Swapping residues in a nanobody against a RimI-like enzyme

The target is a ribosomal protein S18 acetylase RimI-like enzyme from Actinomycetes.

Target sequence: MPVTVRPRTQLDLDECARLLVEVHERDGYPVEGVADPVSWLTPTTLVRAWAAELTGSVVGHALVTRPTPSDDAATMWIEHGSGVEADLLVFGRLFVGSAGRNQGVGTLLVHTAMTYAKAQGKTLVLDVMEKDQAAIRLYERLGWRNIGSAVHRFGDNQQTTAQCYVAPS

Starting nanobody, numbered sequentially along the chain: QVQLQESGGGLVQAGGSLRLSCAASGSTAGLISWTWYRQAPGKQREWVATMKADGTLLYASSVEGRFTLSRDNAKNTVYLQMNSLKPEDTAVYYCNLRLTTAEYWGQGTQVTVSS

Predicted structure:
Amino acid sequence: MPVTVRPRTQLDLDECARLLVEVHERDGYPVEGVADPVSWLTPTTLVRAWAAELTGSVVGHALVTRPTPSDDAATMWIEHGSGVEADLLVFGRLFVGSAGRNQGVGTLLVHTAMTYAKAQGKTLVLDVMEKDQAAIRLYERLGWRNIGSAVHRFGDNQQTTAQCYVAPS
Amino acid sequence: QVQLQESGGGLVQAGGSLRLSCAASGSTAGLISWTWYRQAPGKQREWVATMKADGTLLYASSVEGRFTLSRDNAKNTVYLQMNSLKPEDTAVYYCNLRLTTAEYWGQGTQVTVSS
């Protein structure tokens, strides 16, 4: 049976939370962990969320939000002078469980969000950790354009770098 | 209530370095961001780099890896270290300070990179 992408429902939240925990244990995403997975999946700025299904089970997840000041790609897009906050959506919280790997789930989720944002007349942006080269290759393959980088510093000598992208128009 | 003074511009050969400074006189309470922009003759003003209040540093792709932001809180000053300079970096560089209450601009400092 093929993978399908559909709107996430309230009934999906526990299954998505369990999938997030699996992904975190496997890959370390999100980097700082998720103490409350359901809360992480339901930000107050949420606009639309999707679940990917295979054989009746959720195997992947993604969502879009309105931007906040912590969304570096959105800040960066506005600084480029290309748009205003009201015209933006932020793509994120993309994860694929082991059962969804090598099934094109990530591509399907990203494409679904791109189609949604275009239908809403919105510009879609994201940031992605530099170390996540698989996600970067996926976004670039789908035509996303790098607009800059964001450097986050922690403690004395720790930093992380994210790359910021805008979806093709 | 805030005045910004840019300094550190000048003439430099390609491959060289310059350090720009932006010093704020007055309170920076309510800080949102410090931003550098640049404008070359006949071109639109271009975003270069931003320091957010939380210390996050944002860089345009054209300067990533070559330019570095830093801050000296005691001097109320932001620095832009520009390394590996190219002729296309030639521009007037402007400092912008955004607070919750207002936005301030410096008068600019000229950077010229000869080939």

All structures and outcomes here are computed rather than measured, with each swap's effect inferred from how a model rates the interface.

1. What happens when the nanobody's Thr50 goes to Tyr and Leu58 to Phe, both in CDR2? The mutant scores far below the starting design, our first baseline, and has no reliable binding pose. Leu58 normally rests against the target's Asp72, Thr75, Met76 and Ala150, while Thr50 grazes its Glu79. Two aromatic rings may be too bulky here.

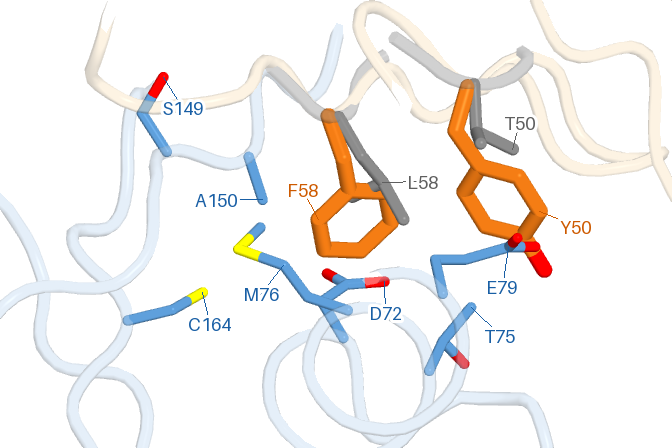
Thr50 to Tyr and Leu58 to Phe, overlaid on the baseline pose near target Met76 and Glu79, with old side chains gray, new ones orange and target residues blue. These views use one predicted model apiece and draw its polar contacts as dashes; only those that persist from model to model count as bonds in the text.

2. How do the smaller swaps Thr50 to Val and Leu58 to Ile fare? The predicted effect is strongly negative, again without a dependable pose. Valine removes a hydroxyl near the target's Glu79, and isoleucine moves a branch closer to the backbone. Size hardly changes, so polarity or shape may matter too.

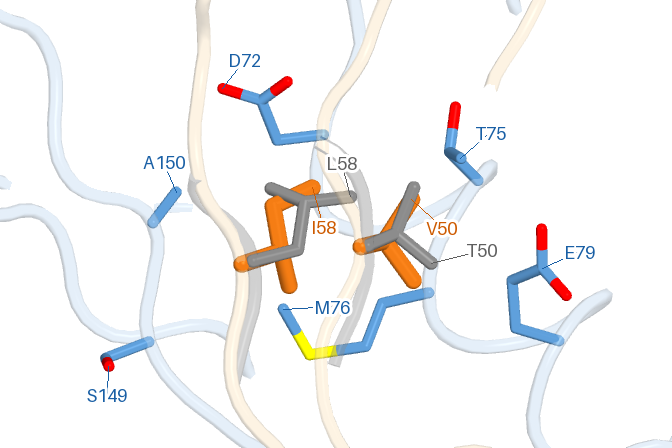
Thr50 to Val and Leu58 to Ile, overlaid on the baseline pose near target Thr75, Met76 and Glu79.

3. What about Thr56 to His with Leu57 to Pro, in CDR2? This mutant is expected to be a weaker binder. His56 trades threonine's hydrogen bond to the target's His152 for one to its Asp72, and packs against both. Pro57 keeps the backbone hydrogen bond to target Val151 and adds packing there. These contacts do not explain the decline.

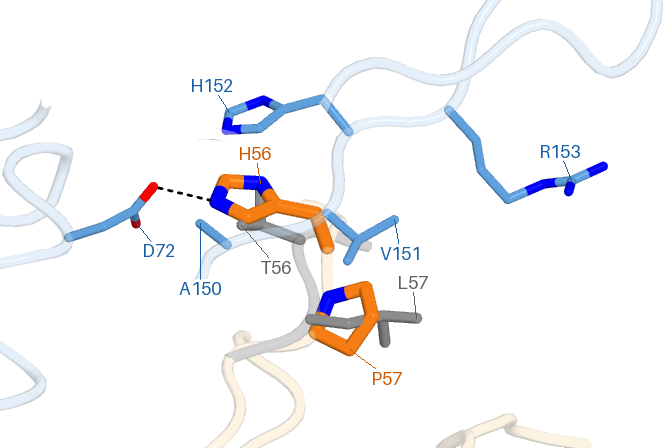
Thr56 to His and Leu57 to Pro, with target Asp72, Val151 and His152.

4. What follows from Lys52 to Tyr and Tyr59 to Leu, also in CDR2? The pair is predicted to destabilize the complex greatly. Lys52 forms a salt bridge with the target's Asp72 and a hydrogen bond to its Pro69 backbone; tyrosine gives up both for a hydrogen bond to Glu79. Leu59 keeps the backbone bond to target Ser149 but loses the packing on Val151. The nanobody's Tyr37 also lets go of Glu79, so the damage appears to spread.

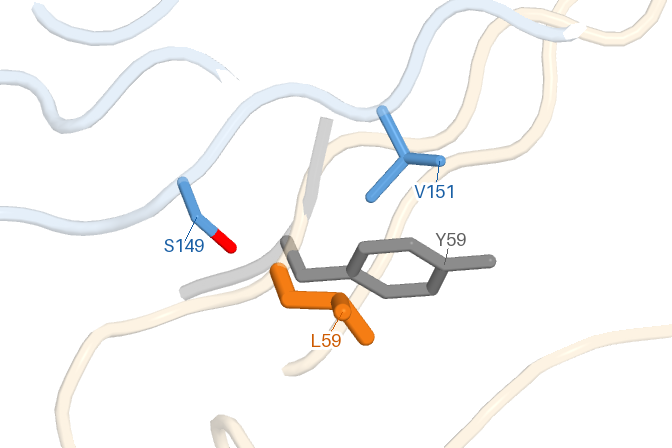
Tyr59 to Leu, with target Ser149 and Val151.

5. Where do Tyr59 to Asn and, in CDR3, Arg98 to Tyr leave the design? It scores far below the baseline. Asn59 adds a hydrogen bond to the target's Ser149 but no longer covers Val151. Arg98's salt bridge to target Glu79 disappears, and tyrosine finds no lasting partner. The lost charge pair and the lost packing could both contribute.

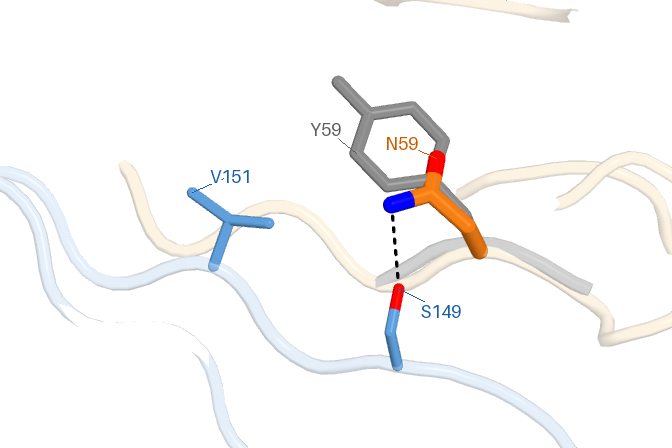
Tyr59 to Asn, beside target Ser149 and Val151.

6. What is the effect of Leu57 to Asn with Tyr59 to Gly? A much weaker binder is expected, and its placement is uncertain. In the baseline, these residues make backbone hydrogen bonds to Val151 and Ser149 on a target strand. Glycine removes the ring and makes the chain more flexible, which may undermine that pairing.

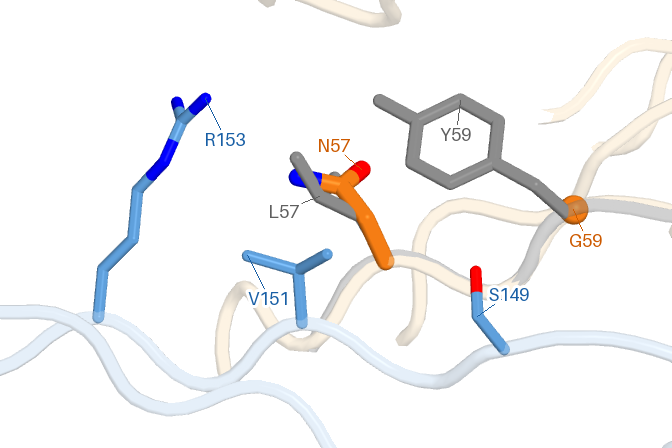
Leu57 to Asn and Tyr59 to Gly, overlaid on the baseline pose by target Ser149, Val151 and Arg153.

7. How does CDR2 respond to Gly55 to Tyr and Thr56 to Phe? The predicted effect is large and negative. Tyr55 only brushes the target's Val151, His152 and Arg153, while Phe56 keeps the packing on His152 without threonine's hydrogen bond. The rings add little contact, and replacing glycine may strain the loop.

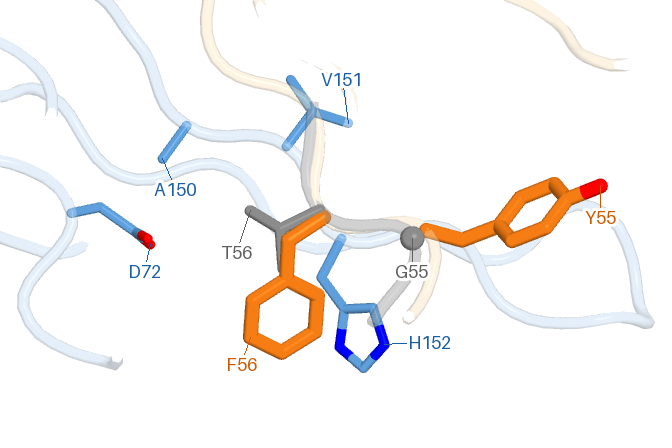
Gly55 to Tyr and Thr56 to Phe, with target Val151 and His152.

8. Suppose Thr35, in CDR1, goes to Tyr and Lys52 to Leu? The mutant falls far below the baseline, with no trustworthy pose. Leucine cannot reproduce lysine's polar links to the target's Asp72 and Pro69. Thr35 lies just within reach of target Glu79, where tyrosine may crowd the site.

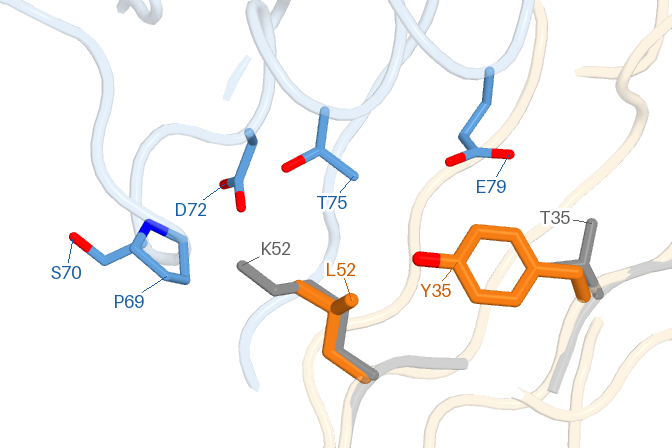
Thr35 to Tyr and Lys52 to Leu, near target Pro69, Asp72 and Glu79.

9. What comes of Ser33 to Arg in CDR1 and Thr100 to Arg in CDR3? This mutant is expected to be a stronger binder, and it becomes the baseline with both swaps. Neither old residue has a lasting target contact. Arg33 now forms a salt bridge with Glu79 on a target helix, and the nanobody's Thr35 and Thr50 gain hydrogen bonds to the same carboxylate. Arg100 stays unengaged. The richer network plausibly explains the gain, though neither swap is tested alone.

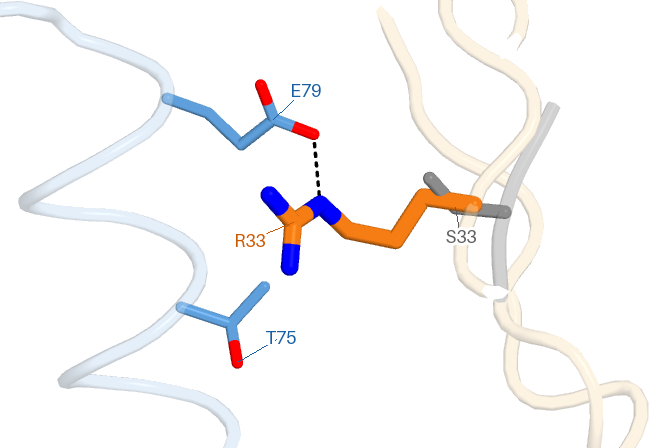
Ser33 to Arg, with target Thr75 and Glu79.

10. From there, what do Thr35 to Asn and Thr56 to Arg do? The predicted effect is about neutral, so neither is kept. Thr56 now only packs on the target's His152; arginine retains that and adds a salt bridge to Asp72. Meanwhile, nanobody positions 35 and 50 both lose their hydrogen bonds to target Glu79. Gains and losses may cancel.

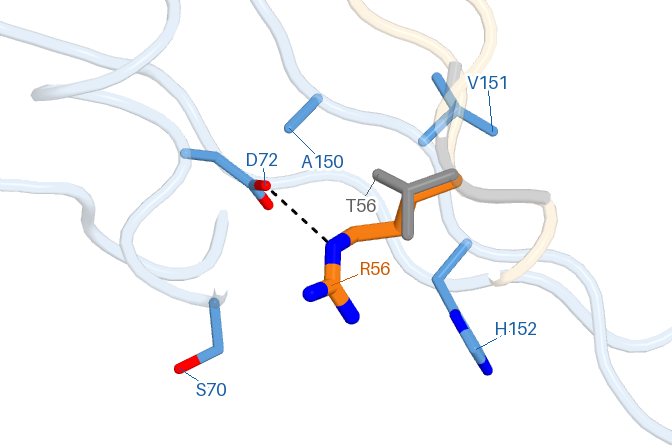
Thr56 to Arg, with target Asp72 and His152.

11. How does Lys52 to Arg combine with Tyr59 to Asn? Together they are predicted to destabilize the complex severely. Arg52 preserves lysine's contacts and also reaches the target's Ser70 and Thr75. Asn59, however, loses the packing on target Val151. Elsewhere, the nanobody's Thr35 releases Glu79, and its Ser61 drops hydrogen bonds to target Asn146 and Gly148. Arginine's extra contacts apparently cannot compensate.

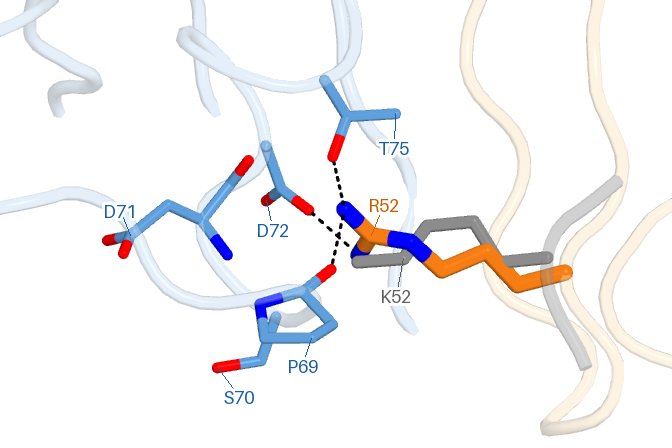
Lys52 to Arg, among target Pro69, Ser70, Asp72 and Thr75.

12. And if Lys52 to Arg comes with Arg33 to Tyr? The result scores far below the baseline. Arg52 again holds the target's Asp72 and Pro69. Tyr33 leans on target Thr75 instead of pairing with Glu79, and the hydrogen bonds from the nanobody's Thr35 and Thr50 vanish too. This suggests that Arg33 helps organize the network, although Arg52 may share responsibility.

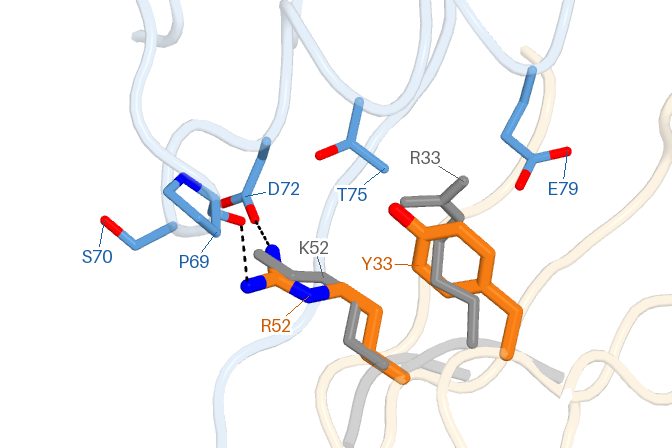
Arg33 to Tyr and Lys52 to Arg, with target Asp72, Thr75 and Glu79.

13. What do Lys52 to Tyr and Leu58 to His bring? Predicted binding is weaker. His58 keeps leucine's packing partners and adds hydrogen bonds to the target's Asp72 and Glu79. Tyr52 abandons Asp72 and Pro69 for Thr75 and Glu79, while the nanobody's Thr35 and Tyr37 lose Glu79. The newcomers seem to displace existing partners at the cost of a salt bridge.

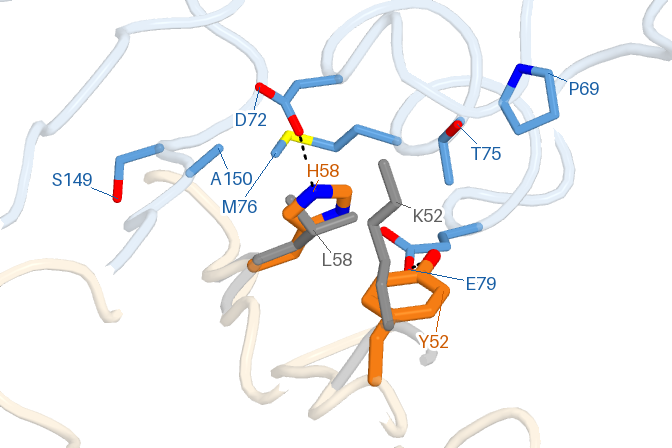
Lys52 to Tyr and Leu58 to His, with target Asp72, Thr75, Met76 and Glu79.

14. What happens with Thr35 to Arg and Lys52 to Ser? The predicted effect is negative. Arg35 turns a hydrogen bond with the target's Glu79 into a salt bridge, but the nanobody's Tyr37 loses its bond there. Ser52, much shorter than lysine, makes no stable target contact. More charge at Glu79 appears not to replace the link to target Asp72.

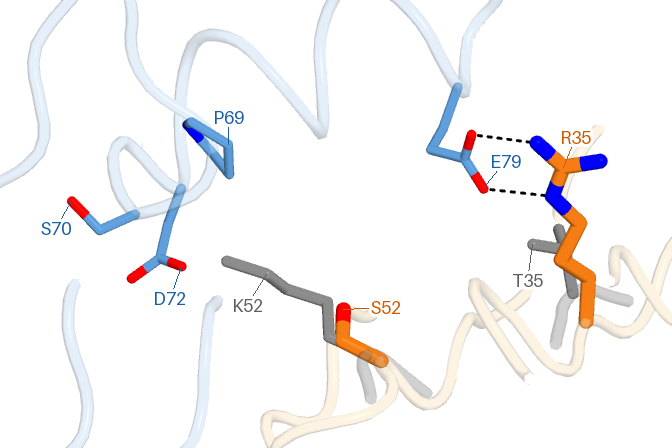
Thr35 to Arg and Lys52 to Ser, with target Pro69, Asp72 and Glu79.

15. How do two acids fare, Leu57 to Asp and Tyr59 to Glu? The mutant scores below the baseline. Both keep their backbone hydrogen bonds and form salt bridges with the target's Arg153, but the packing on its Val151 is gone. Charge pairs can yield little once the cost of shedding water is paid, perhaps less than the ring provides.

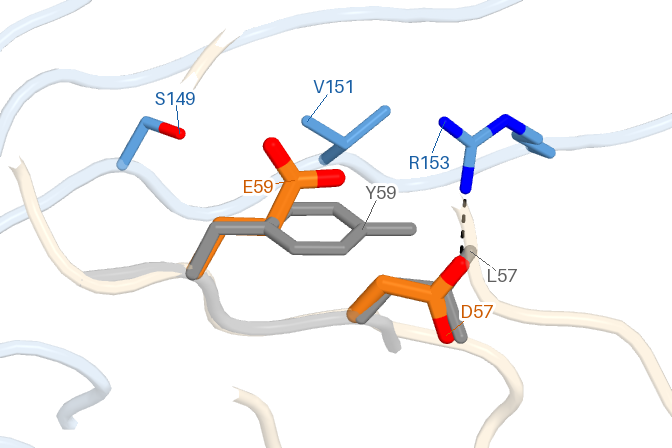
Leu57 to Asp and Tyr59 to Glu, along target Ser149, Val151 and Arg153.

16. What results from Thr56 to Phe with Leu58 to Arg? This is expected to be a far weaker binder, and no pose is convincing. Phenylalanine adds bulk beside the target's His152. Arginine puts a long, charged chain where leucine fits between target Met76 and Ala150, probably a poor match for those nonpolar neighbors.

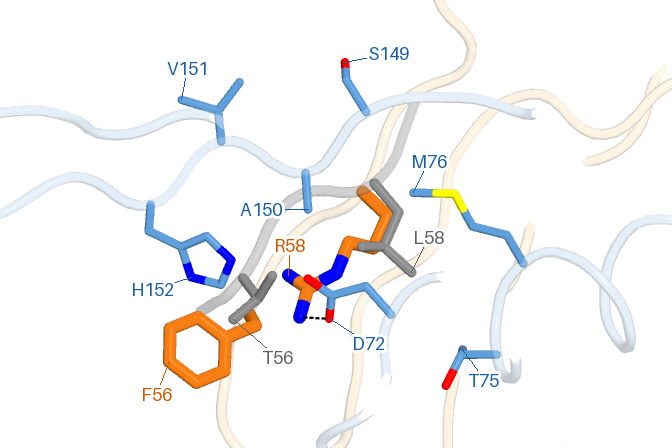
Thr56 to Phe and Leu58 to Arg, overlaid on the baseline pose near target Met76, Ala150 and His152.

17. What about Leu31 to Trp, in CDR1, with Thr56 to Gly? The swaps are predicted to stabilize the complex, and both enter the baseline. Position 31 has no persistent target contact before or after. Gly56 gives up threonine's packing on the target's His152 and only skims it and Val151. The contacts do not account for the gain; an effect on loop shape is possible.

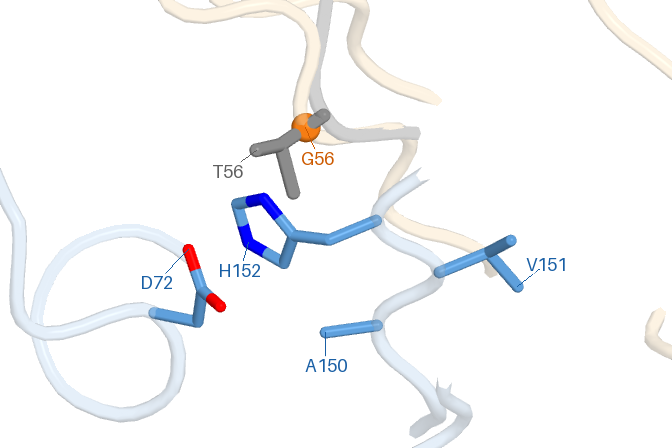
Thr56 to Gly, beside target Val151 and His152.

18. What follows from Arg33 to Thr and Thr50 to Trp? The mutant scores far below the baseline and cannot be placed with confidence. In the baseline, both positions bond to the target's Glu79. Thr33 lacks arginine's charge and reach, while Trp50 replaces a small hydroxyl-bearing side chain with a large ring, so the network probably comes apart.

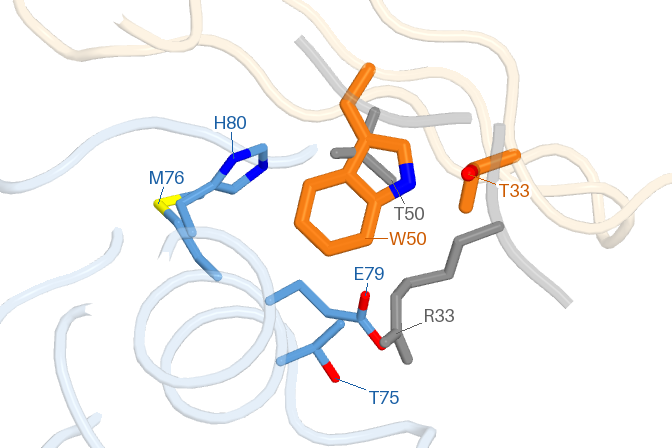
Arg33 to Thr and Thr50 to Trp, overlaid on the baseline pose near target Met76, Glu79 and His80.

The best design is mutant 17, which carries Leu31 to Trp, Ser33 to Arg, Thr56 to Gly and Thr100 to Arg. Its interface is confidently modelled, and it is expected to be a much stronger binder than the starting nanobody.

Final sequence: QVQLQESGGGLVQAGGSLRLSCAASGSTAGWIRWTWYRQAPGKQREWVATMKADGGLLYASSVEGRFTLSRDNAKNTVYLQMNSLKPEDTAVYYCNLRLRTAEYWGQGTQVTVSS

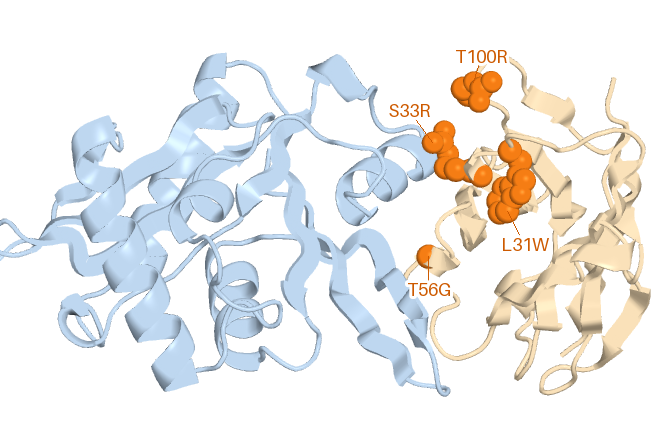
The final complex, with the target pale blue, the nanobody pale orange and the side chains that differ from the start as orange spheres.

What does this target want from a binder? Every swap comes paired, so preferences at single positions are inferences. On the target's helix, the predictions favor surrounding Glu79 with a positive charge from nanobody Arg33 and hydroxyls from Thr35, Tyr37 and Thr50. They also favor Lys52 reaching target Asp72 and Pro69, and nonpolar packing from Trp47 and Leu58 around target Met76.

On the target's strand, they favor backbone pairing through nanobody Leu57 and Tyr59, with the tyrosine ring over Val151. Framework Ser61 and Glu64 add hydrogen bonds to target Asn146, Gly148, Ser149 and Gln163. Nanobody position 56 is more forgiving: glycine and arginine each appear in a mutant that holds up, though phenylalanine does not.

The predictions argue against bulky rings at nanobody position 50, removing the charge at 33, or replacing Lys52, Leu58 or Tyr59, even when the replacement makes new hydrogen bonds or salt bridges.